Design review of a nanobody against an ODP domain-containing protein

The target is an ODP domain-containing protein from Nitrososphaeria, and the sequence used here may be one domain of it: MSTGRRKFKFIMTPHVHHWDSMMIFEETTKSLFTSDLFIQPGDNKPVSSDDLSESMVKLYQAVGIFASEQPVRQTVQRLARLKPEMVYPMHGSCFDSSMFPKYEDALMKNQFAFTNMLLGQKLEVS

The site is mostly helical, with a few loop residues, and is rich in charged and polar side chains. The binder is a nanobody that meets it with its three variable loops (CDR1, CDR2 and CDR3) and part of its framework. Its starting sequence is: QVQLVESGGGLVQAEGSLRLSCLVSGDIADDAILGWYRQAPGKQREFVARIDDEGKKIYADSVRGRFTISKDNSKKTLYLQMGSLQPEDTAVYYCRLLDDDDYWGQGTQVTVSS

Folding the sequences together gives this model.
């Protein structure tokens, strides 16, 4: 009889963080591979139920890999509708669907893009 | 065009219960995700609960076991049943609908007195 066959959806995510970036969604297990999105610093557990969303935002603020929040926020909203069961960022802990809303909300409400870093560093240097 | 209108907020004593409603007007995408968020004075907005088109529910740790999200598709209404309310639950509660666009209601105030 038929065995499960993995199906991959390639998701173009321009400017998250590269202009030609993409992510991979495996439809059978609902596994989402997000590259530089959702990464967090440190030697955390491979899979964590801890809320690392603040650490994620602080990392993006520190390294400045995103030029604008808008493409990131639009992408996260597209990803939410895929209803991933597991999320695998390139670095840091993987997390399940119960944690997704916390990471999404952190990206929707915080400033972390490169332009905001420049403004936050020195606004009077114009 | 989608509009969200919350109702059911008010003043309630600690350990009390309250049910919030969110009426959705307009067309709702089949895969839309509906949710509740809250913002206490001087704090950032935080996630409370959400429900997807398959009925899967996700709750913030701070409310799990006390709050129940549900929806009635025939009435286009999202609910949040809040039990065992504490003063820390005092906030403006916002309804959210995510489809191709991201829609937010204007919010309803919930105040829990000791």
């Amino acid at each position: 009889m038929s065995t499960g066959r993995r199906k991959f959806k390639f998701i173009m995510t321009p400017h998250v963080h590269h202009w030609d970036s993409m992510m991979i969604f495996e439809e059978t297990t609902k596994s989402l591979f997000t590259s530089d999105l959702f990464i967090q610093p440190g030697d955390n557990k491979p899979v964590s139920s801890d809320d690392l969303s603040e650490s994620m935002v602080k990392l993006y603020q520190a390294v400045g890999i995103f030029a604008s929040e808008q493409p990131v926020r639009q992408t996260v909203q597209r990803l939410a509708r895929l209803k991933p069961e597991m999320v695998y960022p390139m670095h840091g802990s993987c997390f399940d669907s119960s944690m997704f809303p916390k990471y999404e909300d952190a990206l929707m409400k915080n400033q972390f893009a490169f332009t905001n870093m420049l403004l936050g560093q020195k606004l009077e240097v114009s | 065009q989608v509009q969200l209108v919350e109702s059911g907020g008010g003043l309630v004593q600690a350990e009390g219960s309250l049910r919030l409603s969110c009426l959705v007007s307009g067309d709702i995408a089949d895969d839309a995700i509906l949710g509740w968020y809250r913002q206490a004075p001087g704090k950032q907005r935080e996630f409370v609960a959400r429900i997807d088109d398959e009925g899967k529910k996700i709750y913030a740790d701070s409310v799990r076991g006390r709050f129940t999200i549900s929806k009635d598709n025939s009435k286009k209404t999202l609910y949040l049943q809040m039990g065992s309310l504490q003063p820390e639950d005092t906030a403006v509660y916002y309804c959210r609908l995510l489809d191709d666009d991201d829609y937010w209601g204007q919010g309803t105030q919930v105040t829990v007195s000791s």

All structures, and all judgments of whether binding rises, falls or holds, are computed rather than measured. Numbering runs sequentially along each chain, without an antibody scheme. Each variant is made from and compared with the working design, meaning the best so far.

The first variant has proline in place of the binder's Ala29, a CDR1 residue that only grazes the target's Arg81. With this replacement, predicted binding goes down. The model finds no reliable placement for the binder, and so slight a contact does not explain the loss. Proline may restrict the loop's shape.

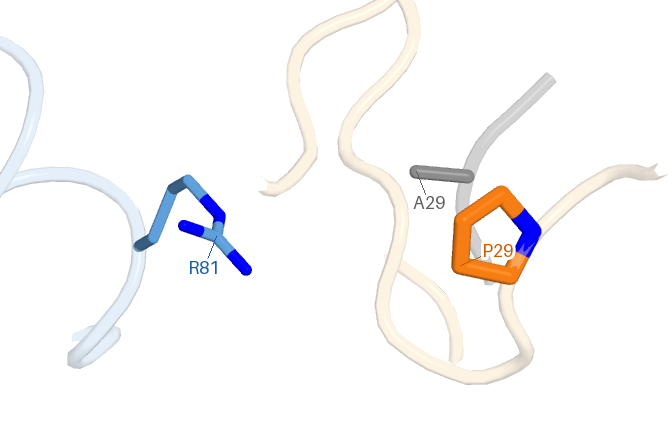
Proline (orange) in place of the binder's Ala29 (gray), with the target's Arg81 in blue. The close-ups each come from a single predicted structure, whose polar contacts are dashed; the text counts only contacts that most of the models share.

In CDR3, tyrosine goes in place of Asp100, which forms a salt bridge with the target's Arg81. For this variant, the computed strength of binding shrinks sharply. No dependable complex emerges, probably because a bulky neutral ring cannot pair with arginine as a carboxylate does.

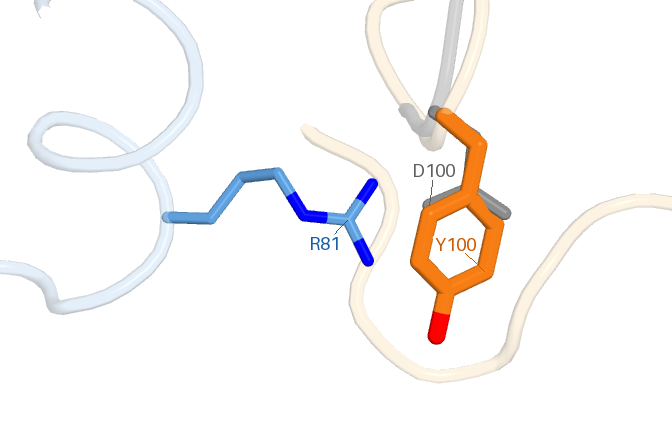
Tyrosine in place of the binder's Asp100, with the target's Arg81.

Alanine in place of Ile33 shortens a CDR1 side chain that rests against the target's Ala80 and Arg81. The computed verdict is strongly unfavorable, and the binder's position becomes uncertain. A methyl group is likely too short to cover the nonpolar surface that isoleucine reaches.

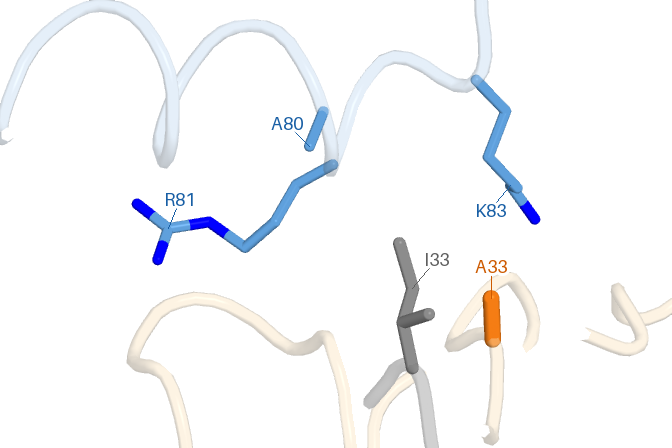
Alanine in place of the binder's Ile33, with the target's Ala80, Arg81 and Lys83.

Phenylalanine in place of Arg50 changes a CDR2 residue that lies against the target's Pro101 and forms a salt bridge with its Glu104. The modelled complex seems far more loosely bound and has no trustworthy arrangement. The phenyl ring apparently supplies too little to make up for arginine's interactions.

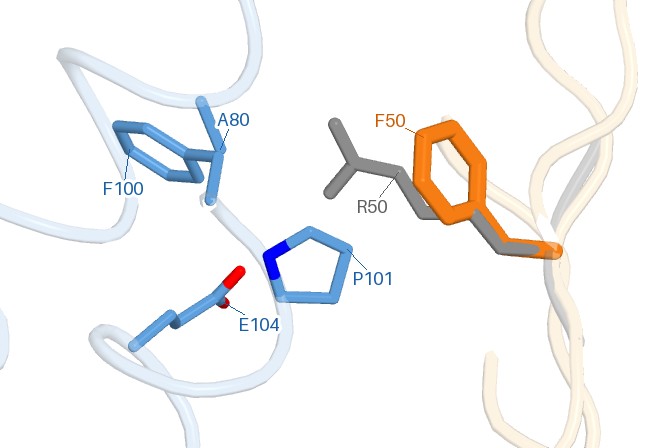
Phenylalanine in place of the binder's Arg50, overlaid on the working design's pose, with the target's Ala80, Phe100, Pro101 and Glu104.

Serine in place of Asp31 alters the CDR1 residue that pairs its charge with the target's Arg81. If you make this replacement, predicted binding drops steeply. The new contacts cannot be read with confidence, but a hydroxyl is presumably a poor substitute for the negative charge.

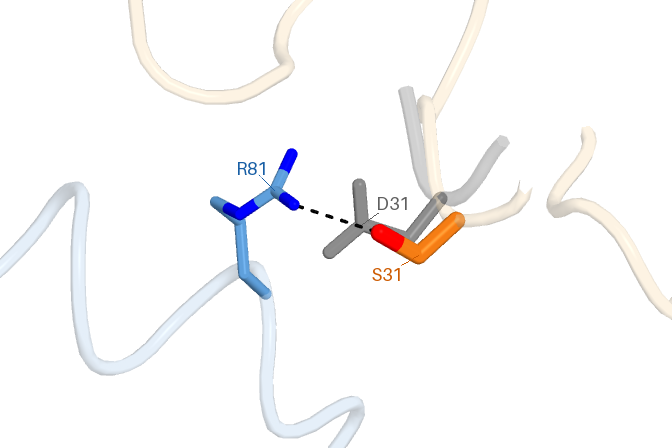
Serine in place of the binder's Asp31, with the target's Arg81.

In CDR2, isoleucine goes in place of Lys56, which makes a salt bridge to the target's Glu85 and a hydrogen bond to its Ser97. The expected strength of binding shrinks, and the binder has no settled position. A likely cause is that a hydrocarbon side chain can make neither interaction.

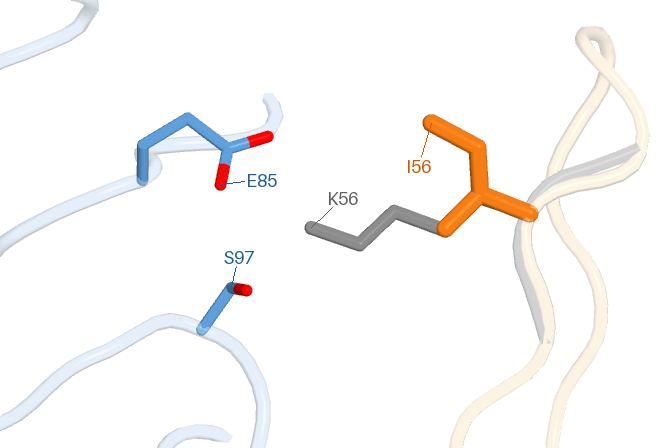
Isoleucine in place of the binder's Lys56, overlaid on the working design's pose, with the target's Glu85 and Ser97.

Tyrosine in place of Asp102 changes a CDR3 residue that sits against the target's Gln77 and hydrogen-bonds to it. The prediction is strongly unfavorable, with no credible bound structure. There may be too little room for an aromatic ring here.

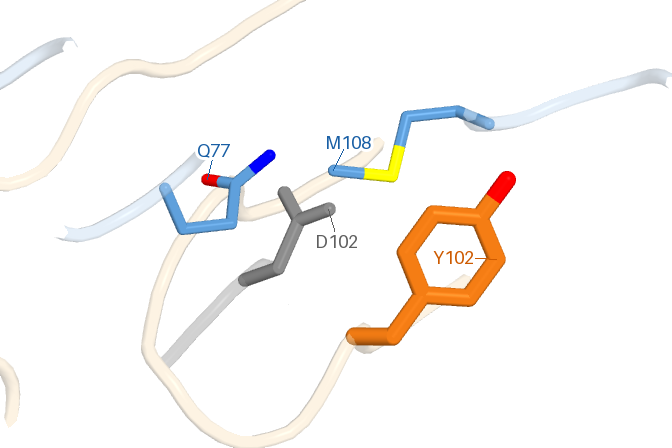
Tyrosine in place of the binder's Asp102, with the target's Gln77 and Met108.

Another variant has alanine in place of the binder's Asp31, the CDR1 partner of the target's Arg81. The modelled complex seems much more loosely bound, and its geometry is unresolved. Serine and alanine both do badly, which suggests that the carboxylate itself matters.

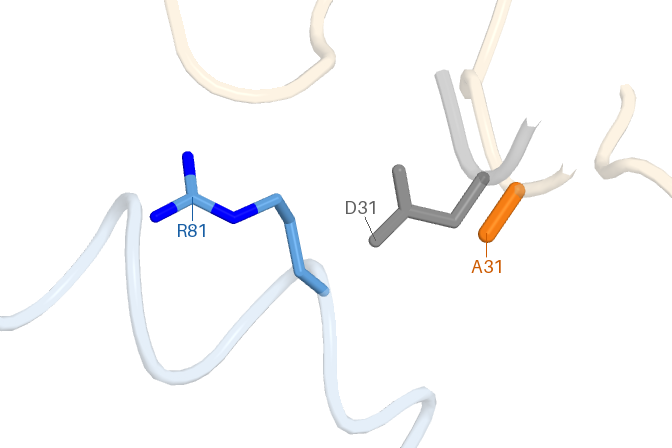
Alanine in place of the binder's Asp31, with the target's Arg81.

Serine in place of Asp52 trims a CDR2 residue that leans on the target's Lys83. Predicted binding goes down a long way, and the binder cannot be placed reliably. The old contact alone hardly explains this. Aspartate may offer general attraction to the lysine or help shape the loop.

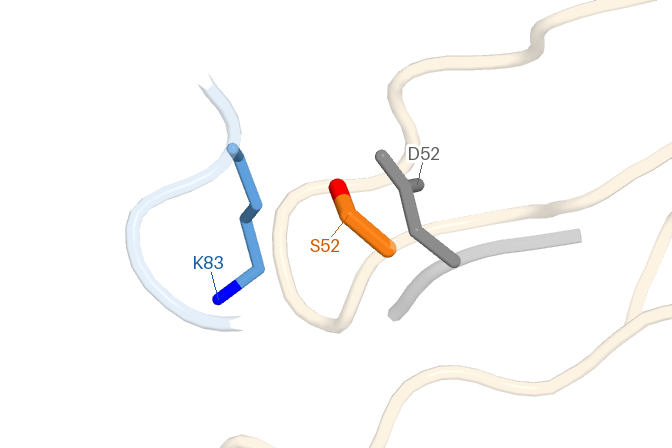
Serine in place of the binder's Asp52, with the target's Lys83.

In CDR3, tryptophan goes in place of Asp99, which is linked to the target's Arg81 by a backbone hydrogen bond. Computed binding strength shrinks greatly, leaving no clear bound arrangement. The large ring may disturb the loop, and losing a negative charge near the arginine may add to the cost.

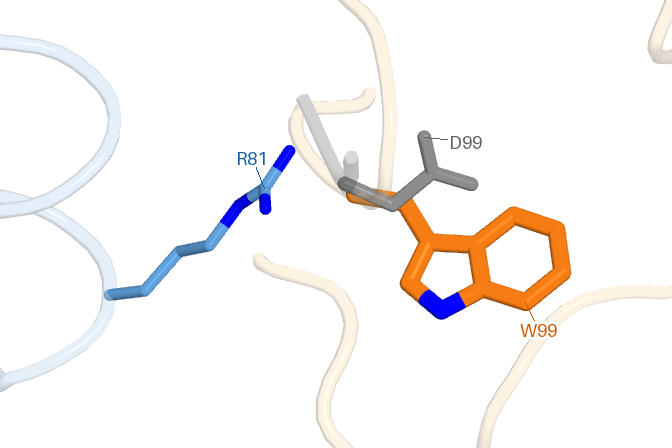
Tryptophan in place of the binder's Asp99, with the target's Arg81.

Glutamate in place of the binder's Arg50 reverses the charge of the residue touching the target's Pro101 and Glu104. The computed call is heavily unfavorable, and the model does not settle on a complex. Repulsion from the target's Glu104 is a plausible cause. The starting sequence is still the working design.

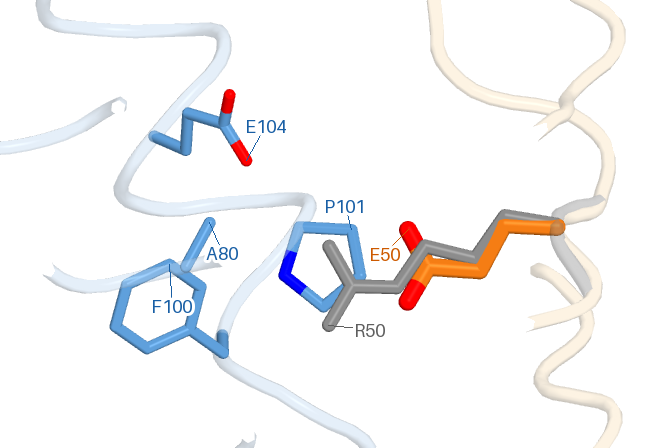
Glutamate in place of the binder's Arg50, overlaid on the working design's pose, with the target's Ala80, Phe100, Pro101 and Glu104.

Serine in place of the binder's Asp102 revisits the residue that touches and hydrogen-bonds to the target's Gln77. The modelled complex seems more tightly bound, and this variant becomes the working design. Serine keeps a hydrogen bond to Gln77, and the binder's Arg96 gains one to the same residue. Taken with the tyrosine result, this suggests that a small polar side chain lets its neighbours fit better around the glutamine.

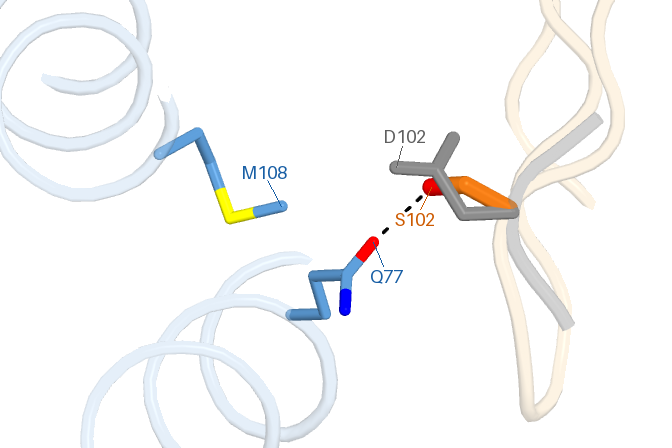
Serine in place of the binder's Asp102, with the target's Gln77 and Met108.

On that background, serine goes in place of Leu98, a CDR3 residue lying against the target's Gln77 and Arg81. Predicted binding goes up, and Ser98 joins Ser102 in the working design. The serine only brushes those target residues, but the binder's Asp31 and Asp99 now press against Arg81, while Asp99 loses its backbone hydrogen bond to it. The binder's Glu54 trades its salt bridge with the target's Lys83 for a packing contact. These mixed changes give no clear explanation, though removing leucine may let the acidic residues settle closer to the arginine.

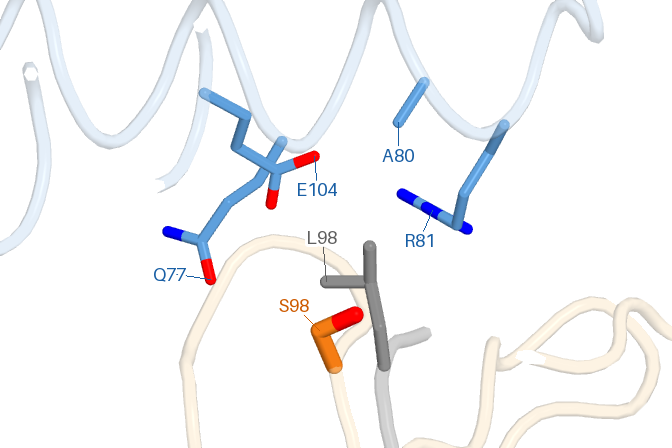
Serine in place of the binder's Leu98, with the target's Gln77, Ala80, Arg81 and Glu104.

Next comes tryptophan in place of the binder's Arg50, which still touches the target's Pro101 and pairs with its Glu104. The predicted strength of binding grows, and Trp50 is carried forward with both serines. The salt bridge is gone, but the indole lies against the target's Ala80, Phe100, Pro101 and Glu104. This broad coverage probably repays the lost charge pair in a way the smaller phenylalanine does not. Phenylalanine was tested without the two serines, however, so ring size may not be the whole difference.

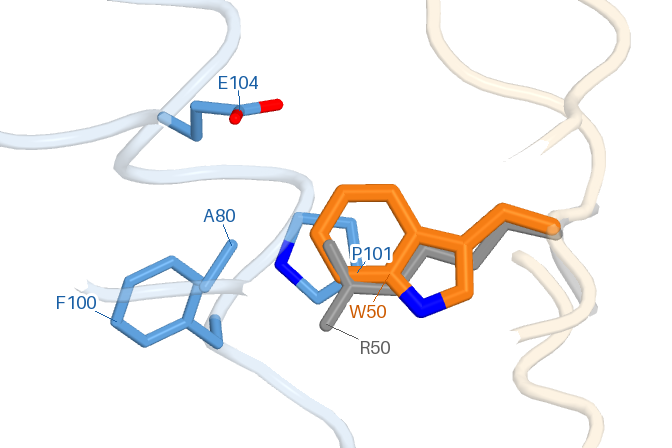
Tryptophan in place of the binder's Arg50, with the target's Ala80, Phe100, Pro101 and Glu104.

Glutamine in place of Arg96 changes a CDR3 residue that hydrogen-bonds to the target's Gln77 and forms a salt bridge with its Glu104. The prediction is strongly unfavorable, and the binder's placement is in doubt. Shorter and uncharged, glutamine probably cannot span those residues, and with the binder's Arg50 already replaced, Glu104 would be left without a charged partner.

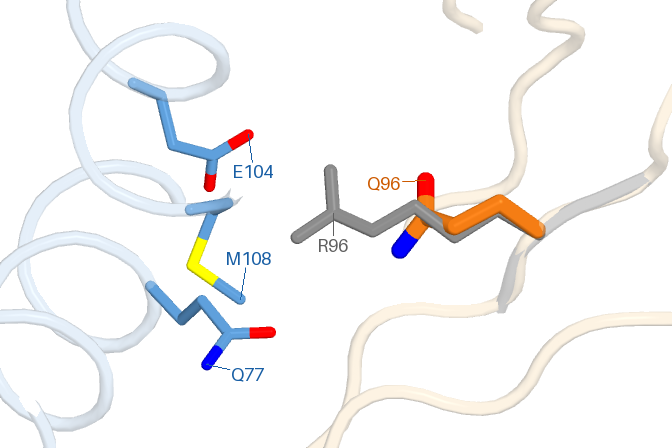
Glutamine in place of the binder's Arg96, overlaid on the working design's pose, with the target's Gln77, Glu104 and Met108.

Asparagine in place of Asp101 neutralizes a CDR3 residue in light contact with the target's Gln70, Gln74 and Gln77. The modelled complex seems about as tightly bound, so the working design keeps aspartate. Asparagine only skims Gln77, and the charge at this peripheral position appears to matter little.

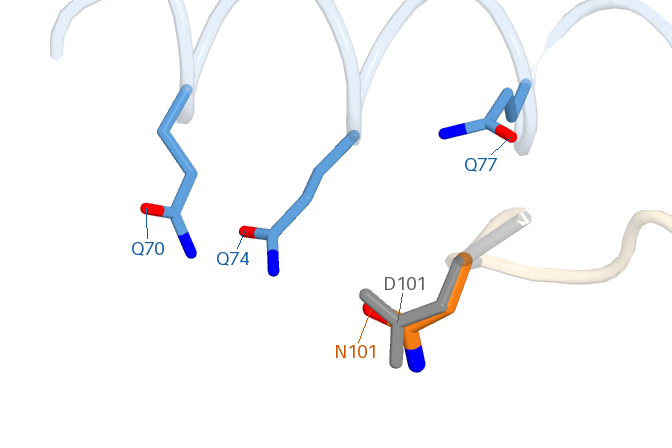
Asparagine in place of the binder's Asp101, with the target's Gln70, Gln74 and Gln77.

Glycine in place of the binder's Ile33 removes the side chain that rests on the target's Ala80 and Arg81. With this replacement, predicted binding falls sharply and no convincing complex forms. As with alanine, lost nonpolar contact is the likely reason, perhaps compounded by a more flexible backbone.

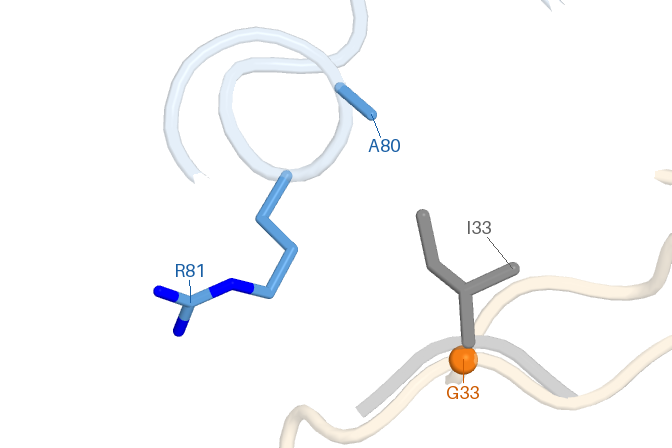
Glycine in place of the binder's Ile33, with the target's Ala80 and Arg81.

Glutamate in place of the binder's Asp99 lengthens an acidic side chain that now sits against the target's Arg81. Computed binding strength persists at about the same level, and the replacement is not kept. Glutamate makes only glancing contact with the target's Gln77 and Arg81, and the binder's Asp100 loses its backbone hydrogen bond to Gln77. Retained charge or modest size may explain why it is tolerated where tryptophan, on the starting sequence, is not.

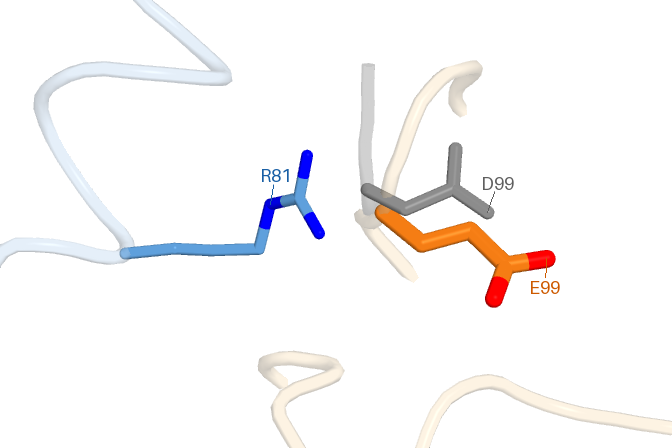
Glutamate in place of the binder's Asp99, with the target's Arg81.

The best design overall has tryptophan in place of Arg50, serine in place of Leu98 and serine in place of Asp102. It is predicted to bind far better than the start, and its interface is modelled with confidence. Its sequence is: QVQLVESGGGLVQAEGSLRLSCLVSGDIADDAILGWYRQAPGKQREFVAWIDDEGKKIYADSVRGRFTISKDNSKKTLYLQMGSLQPEDTAVYYCRLSDDDSYWGQGTQVTVSS

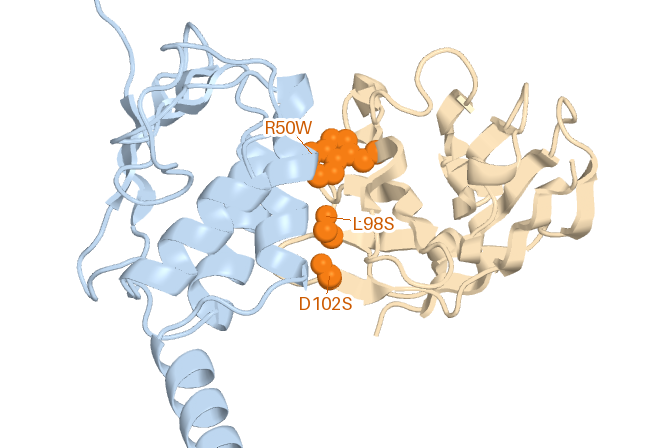
The whole final complex, with the target in pale blue, the binder in pale orange and the binder's Trp50, Ser98 and Ser102 side chains as orange spheres.

The predictions favor a binder that surrounds the target's Arg81, with carboxylates at binder positions 31 and 100 and a substantial nonpolar side chain, isoleucine here, at 33. They favor keeping the binder's Arg96 between the target's Gln77 and Glu104, its Asp52 beside the target's Lys83, and its Lys56 paired with the target's Glu85. In CDR3, small polar serines are preferred at 98 and 102, and with those present, tryptophan at binder position 50 suits the patch around the target's Phe100 and Pro101. The framework's Tyr37, Gln44, Arg45 and Phe47, along with Asp53, Glu54 and Ile58 in CDR2, also contact the target, but their preferences are untested.

Conservative replacements at binder positions 99 and 101 make little predicted difference. The models argue against neutralizing the binder's 31, 52, 56, 96 or 100, shrinking 33, putting proline at 29, or placing large aromatic rings at 99 or 102. At position 50, they disfavor both glutamate and phenylalanine, at least on the starting sequence.